Substitutions in a nanobody directed at a YopX protein domain-containing protein

The target is a YopX protein domain-containing protein from Bacillota.

Target sequence (possibly a single domain): MRMKTGKYYIGDPCYVVEDQNDWIKLLEDTNYFENKNQSYKGQPIYCGGTAYGDGCYESNKGKCYGVDAGLLGIMPVEVIDIPETEAEFLGSIETFDKDFDVEIGKGLFIFGDIIIDTRE

Starting nanobody, numbered sequentially along the chain: QVQLVESGGGLVQAGGSLRLSCVVSGSVSRIIIMGWYRQAPGKQRELVAAITDKDATKYVDSVKGRFTISKDNAKKTVYLQMNSLKPEDTADYFCNLDYDDGGWEDVWGQGTQVTVSS

Predicted structure:
């Protein structure tokens, strides 16, 4: 999946989608994040399940990502329901200066040059 | 059918070096990531190093600065250069490929043994 240059939240989407009705609708619209094309508030997102559910998963950049819904993903900061300063504590806020590729499958998460392998 | 063929394992003394190779045979539509994993007796398999098609890399902490993953796209080959080997590096080393062929697929090699003597 090709993502546009911009500023993104990387982490568990459950931390940044606050309204329960919005969360239920997101799950339904994405087929529990099984769909290849995902969107939230009119913007492309991409989320998927971790190999072992909840935990803390380290990226190749040395950051640890806490997971409480068994999910990790990428969302434009424009669509998250909490301030970036709170979101940065729950995941990371990343700026991509060029368009980049996102690959998610089988517990592997690749966001441009960021790799989170939850299968280890 | 996609297959992985590892080579380069063997017996080496501590402080020595080895280079592992993994050749992808068969037709592959799009490579996502290739990597090396290892499994010592009685332990779970662990990631050692991985490289994406865009050359992003990941290493387990215990090998950082000693091991280097690289690829040659023309030869459809991934390499693991292993320097400053330690007895705790003794394991079976497995190549893994994740690829997209109308869906996310993965395949494993049969492994190559690395034994580091003290």
């Amino acid at each position: 999946m090709r993502m546009k240059t911009g500023k993104y939240y990387i982490g568990d989407p459950c931390y940044v989608v606050e309204d329960q009705n919005d969360w239920i609708k997101l799950l339904e619209d994405t087929n529990y994040f099984e769909n290849k094309n995902q969107s939230y508030k009119g913007q492309p997102i991409y989320c998927g399940g971790t190999a072992y559910g909840d935990g803390c998963y380290e990226s190749n950049k040395g950051k640890c990502y806490g997971v409480d819904a068994g999910l990790l993903g990428i969302m434009p900061v424009e669509v998250i329901d909490i301030p970036e300063t709170e979101a940065e504590f729950l995941g990371s806020i990343e700026t991509f200066d060029k368009d980049f590729d996102v690959e998610i499958g089988k517990g592997l998460f690749i966001f441009g040059d960021i790799i989170i392998d939850t299968r280890e | 059918q996609v297959q992985l063929v590892e080579s380069g394992g063997g017996l080496v003394q501590a402080g020595g070096s080895l280079r592992l190779s993994c050749v992808v045979s068969g037709s592959v539509s799009r490579i996502i990531i290739m990597g090396w994993y290892r499994q010592a007796p009685g332990k779970q398999r662990e990631l050692v190093a991985a490289i994406t098609d865009k050359d992003a890399t990941k290493y387990v902490d215990s090998v950082k600065g000693r091991f280097t993953i690289s690829k040659d796209n023309a030869k459809k080959t991934v390499y693991l250069q292993m320097n400053s080997l330690k007895p705790e590096d003794t394991a079976d080393y497995f190549c893994n490929l994740d690829y997209d062929d109308g869906g996310w697929e993965d395949v494993w090699g049969q492994g190559t043994q690395v034994t580091v003597s003290s």

All structures and effects on binding described here are computational predictions, not measurements.

Round 1 tests I33→F + G102→S. In the starting binder, I33 of CDR1 rests against target L108, I110 and I115, while G102 of CDR3 has no steady partner. Together, the substitutions severely compromise predicted affinity. No reliable bound arrangement emerges. Phenylalanine may be too bulky for this hydrophobic patch, but the two changes cannot be separated.

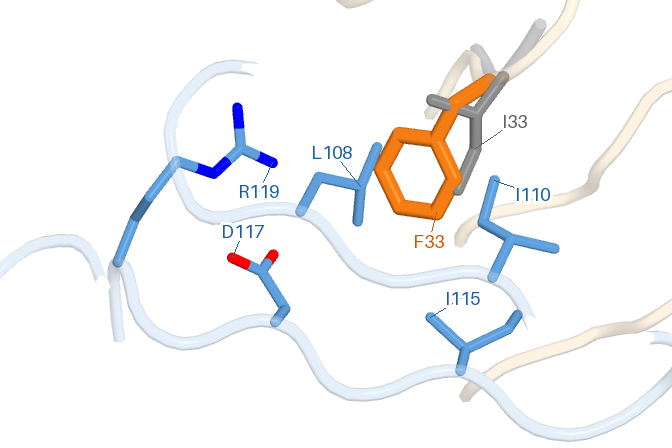
I33→F is shown with the old side chain in gray, the new one in orange and target L108, I110, I115, D117 and R119 in blue. These views use one predicted model apiece and draw its polar contacts as dashes; a bond that most other predictions lack is treated as absent in the text.

Round 2 makes T52→D in CDR2, where threonine contacts target I110 and I115. Built from the starting design, the variant is the weaker predicted binder. It docks differently, with D52 hydrogen-bonding to target S39 and the G42 backbone. A carboxylate probably cannot shed its water favorably against two isoleucines.

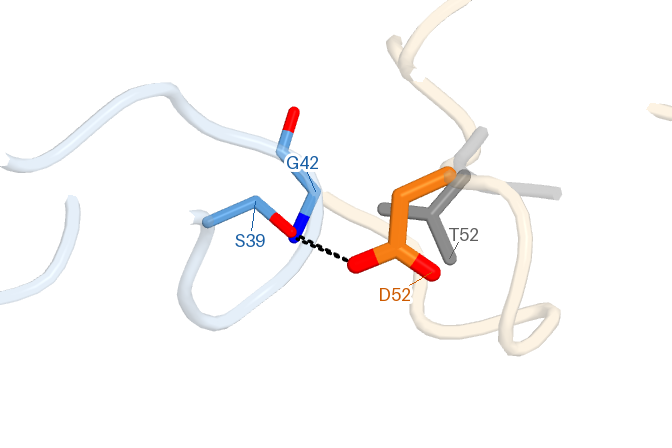
T52→D is shown near target S39 and G42, with the old binder overlaid on the new pose.

Round 3 introduces A56→N at a CDR2 alanine touching target D113 and I115. The modelled interaction is essentially unaffected, and the starting design remains the current lead. N56 touches only D113; binder I33 also leaves I115, while binder K58 reaches target S59. These small shifts may offset one another.

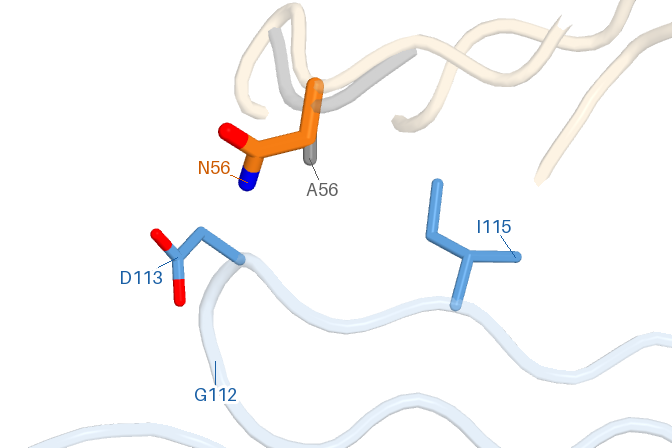
A56→N is shown beside target G112, D113 and I115.

Round 4 combines I33→L + D98→E. Binder I33 lies on target L108, I110 and I115, and D98 of CDR3 forms a salt bridge with target R119. The variant is predicted to bind tighter than the current lead and replaces it. L33 contacts only L108, and E98 retains the bridge. Binder Y37 and K58 lose hydrogen bonds to target D117 and the E58 backbone, respectively, and binder W104 leaves target E103. These contacts do not explain the gain, and neither substitution can be credited alone.

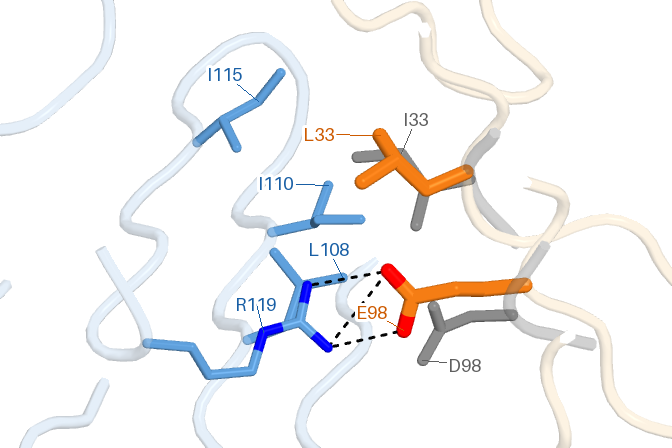
I33→L + D98→E is shown with target L108, I110, I115 and R119.

Round 5 tests L33→R + D53→E. Binder L33 touches target L108, whereas D53 of CDR2 makes no lasting contact. Adding the pair should make binding much weaker. R33 keeps L108 and forms a salt bridge with target D117, but also approaches target R119; E53 remains unengaged. Repulsion between the arginines, or a charge on the hydrophobic patch, may outweigh the new bridge, although E53 could contribute.

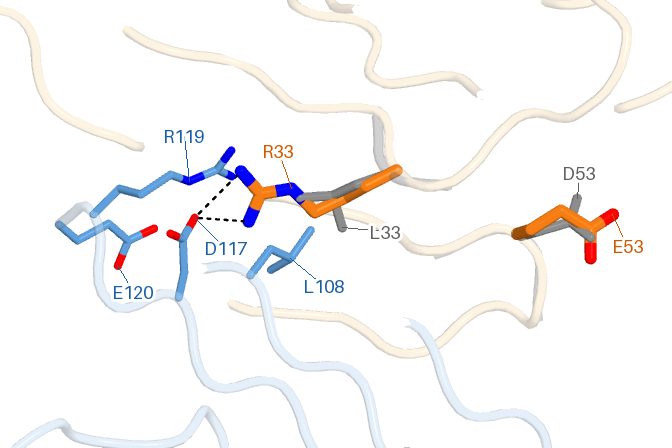
L33→R + D53→E is shown with target L108, D117, R119 and E120.

Round 6 makes R30→K at a CDR1 arginine that pairs with target E103. Given this substitution, the nanobody will likely bind about as well as before, and the current lead keeps R30. Lysine preserves the salt bridge, suggesting that either positive side chain serves here.

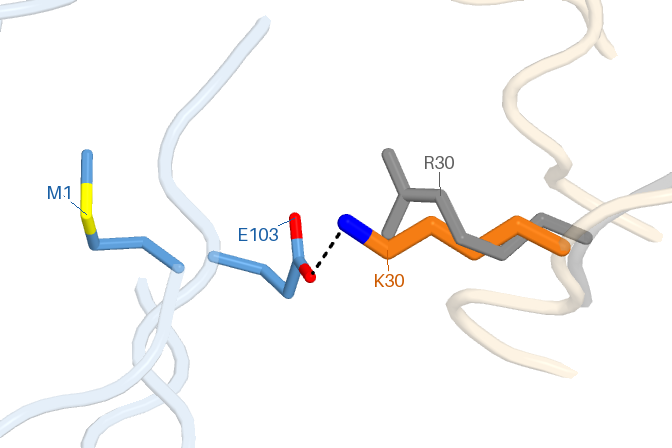
R30→K is shown near target M1 and E103.

Round 7 introduces W104→Y in CDR3, where tryptophan lies across target I104, G105, K106 and L108. The substitution lowers computed affinity. Tyrosine hydrogen-bonds to target E103 and the I104 backbone and makes a backbone hydrogen bond with K106, but no longer reaches L108. The added polar contacts apparently do not replace the broad nonpolar face of the indole.

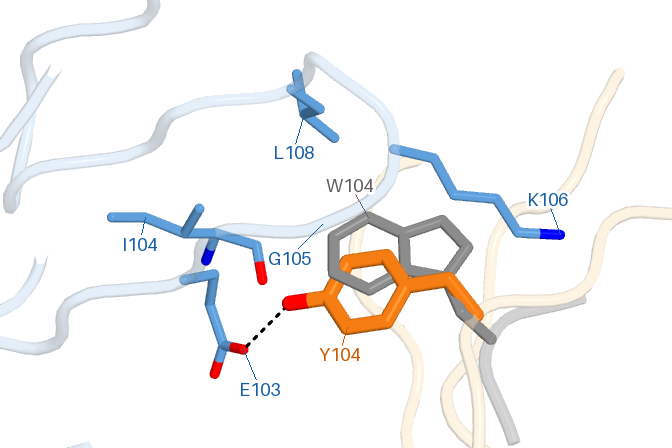
W104→Y is shown against target E103, I104, G105, K106 and L108.

Round 8 applies T52→I to the binder threonine resting on target I110 and I115. Relative to the current lead, this variant is predicted to be a much weaker binder. I52 adds target L108, and binder D53 and K58 reach target I110 and E120, respectively. However, binder L33, A56 and T57 lose their respective contacts with target L108, D113 and N60, and binder D100 nears the like-charged target E103. The larger side chain seems to dislodge its neighbors despite matching the patch in hydrophobicity.

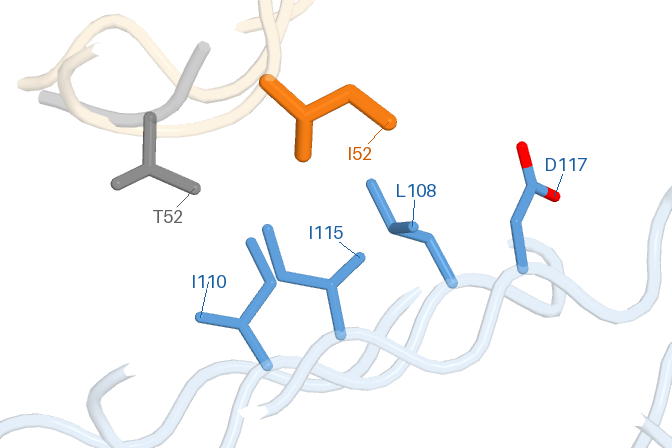
T52→I is shown with target L108, I110, I115 and D117.

Round 9 combines L33→F + T57→E. Binder L33 contacts target L108, and T57 of CDR2 makes a backbone hydrogen bond with target N60. The modelled interaction suffers greatly. F33 adds target I110, E57 keeps the backbone bond, and binder Y37 gains hydrogen bonds to target D117 and R119, while binder D61 approaches the similarly acidic target E58. Ring bulk or extra negative charge may be responsible. Both variants containing F33 fare poorly, but each carries a second change.

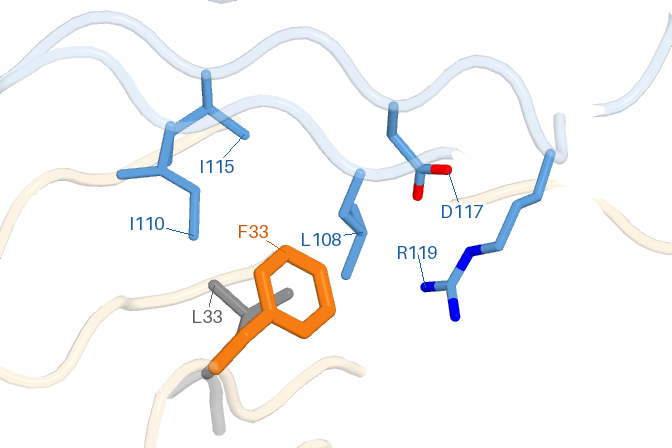
L33→F is shown with target L108, I110, I115, D117 and R119.

Round 10 tests W104→M, replacing the binder ring that covers target I104, G105, K106 and L108. Against the current lead, the variant is expected to bind more weakly. Methionine touches G105 and L108 and makes a backbone hydrogen bond with K106, but loses I104. As with tyrosine, a smaller side chain probably covers too little of this surface.

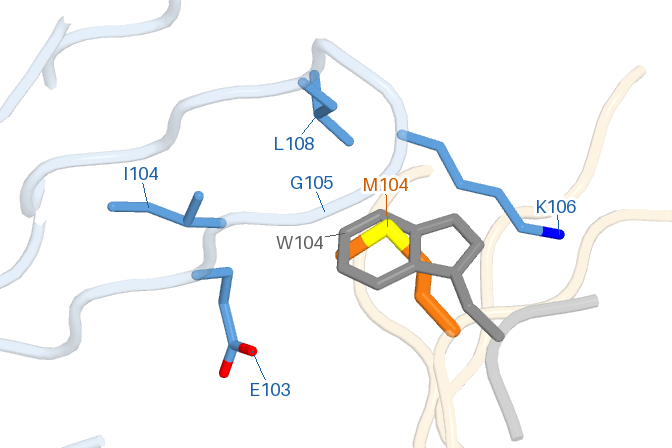
W104→M is shown against target E103, I104, G105, K106 and L108.

Round 11 introduces R30→Y + E98→Q at binder residues that form salt bridges with target E103 and R119, respectively. Adding these substitutions should weaken binding sharply. The nanobody can no longer be placed on the target with confidence. Removing both charge pairs is a plausible cause, though their separate contributions are unknown.

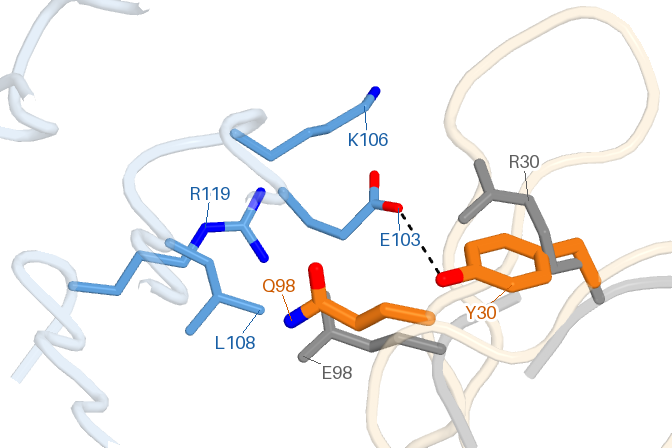
R30→Y + E98→Q is shown with target E103, K106, L108 and R119.

Round 12 makes A56→T where the binder meets target D113 and I115. With threonine, it will likely bind the target less well. Both contacts persist, leaving the decline unexplained. Since asparagine is tolerated in the starting design, branching near the backbone may matter more than size.

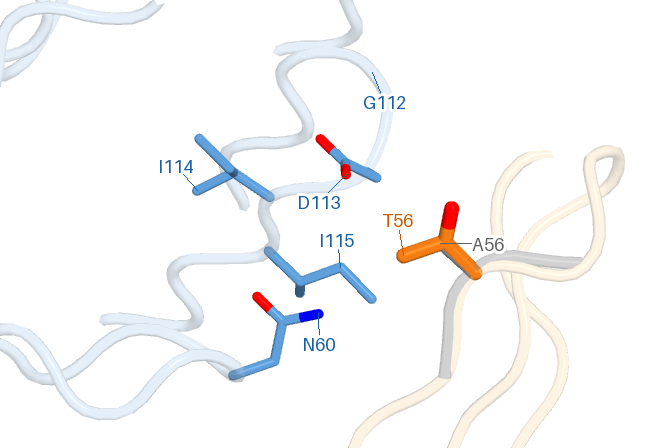
A56→T is shown beside target N60, G112, D113, I114 and I115.

Round 13 combines T57→I + W104→M. Binder T57 has a backbone hydrogen bond with target N60, and binder W104 spans target I104 to K106 and L108. The pair greatly reduces predicted affinity. I57 keeps its bond, while M104 trades K106 for target E103. Binder K58 regains its hydrogen bond to the target E58 backbone, and binder D100 nears the like charge of E103. The loss exceeds that of W104→M alone, suggesting an added cost from I57 in this combination.

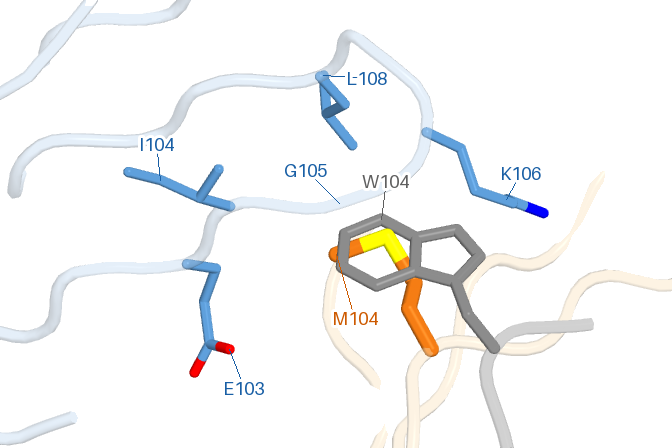
W104→M is shown with target E103, I104, G105, K106 and L108.

Round 14 tests I32→L at a CDR1 residue that only grazes target E103, L108 and I110. Built from the current lead, the variant is the weaker binder in the prediction. Leucine settles against E103, where a nonpolar side chain presumably gains little, but the contacts offer no clear explanation.

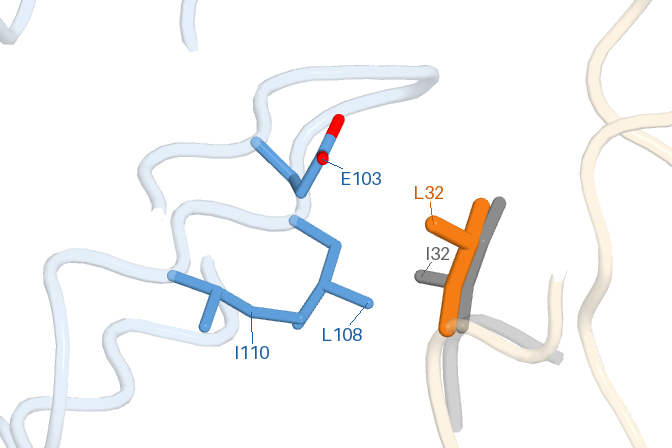
I32→L is shown near target E103, L108 and I110.

Round 15 applies I32→Y to the same binder isoleucine, in light contact with target E103, L108 and I110. The computed interaction suffers, even though Y32 and binder W104 both now lie against E103. Leucine and tyrosine both lack isoleucine's β-branch, which may help shape CDR1.

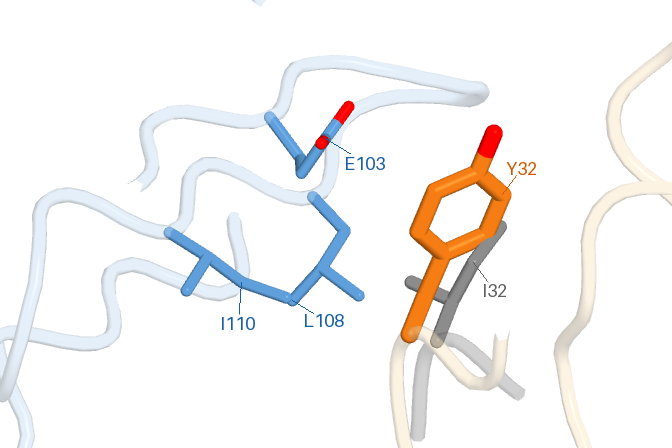
I32→Y is shown near target E103, L108 and I110.

Round 16 makes K58→L in CDR2, where lysine rests against target N60 and I115. The variant is predicted to bind tighter and becomes the current lead. Leucine keeps both contacts. It probably supplies the nonpolar surface suited to I115 without the cost of partly burying a charge.

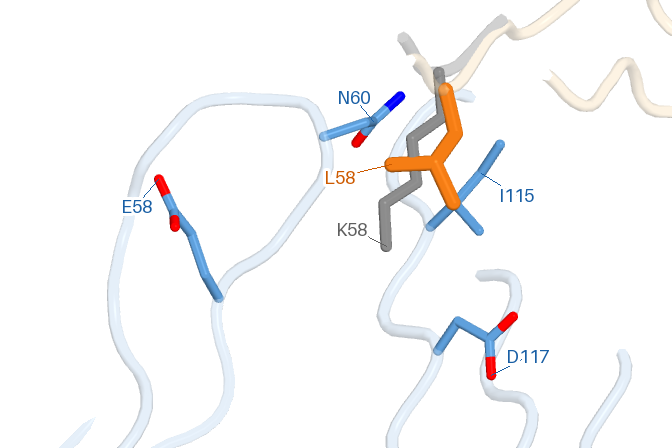
K58→L is shown with target E58, N60, I115 and D117.

The best design overall carries I33→L + K58→L + D98→E. Its interface is modelled with confidence, and it is predicted to bind far better than the starting nanobody.

Final sequence: QVQLVESGGGLVQAGGSLRLSCVVSGSVSRIILMGWYRQAPGKQRELVAAITDKDATLYVDSVKGRFTISKDNAKKTVYLQMNSLKPEDTADYFCNLEYDDGGWEDVWGQGTQVTVSS

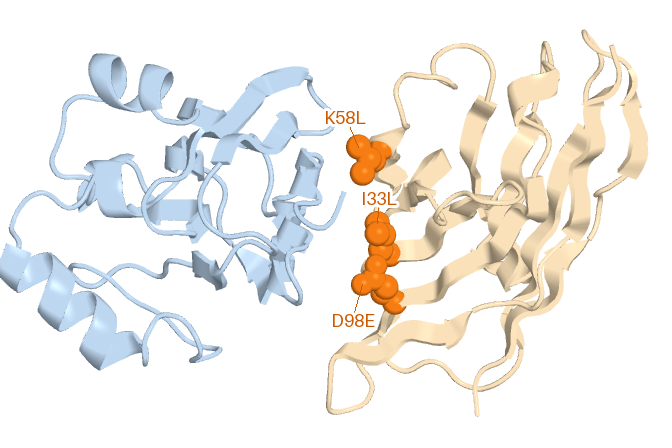
The final complex is shown with the target in pale blue, the binder in pale orange and the side chains that differ from the start as orange spheres.

The predictions favor a binder that covers target L108, I110 and I115 with uncharged side chains of modest size: leucine at binder positions 33 and 58, threonine at 52 and alanine at 56, where asparagine is also tolerated. Around this patch, they favor arginine or lysine at binder position 30 for target E103, an acidic residue at 98 for target R119, and tryptophan at 104 to span target I104 to K106 and L108. Binder I32 and T57 are best retained. Changes to avoid in the binder are aspartate or isoleucine at 52, threonine at 56 and smaller side chains at 104. Paired substitutions also argue, less directly, against phenylalanine or arginine at 33 and against removing both salt bridges. Additional contacts alone do not improve predicted binding; side chains that fit the patch without displacing their neighbors appear to matter more.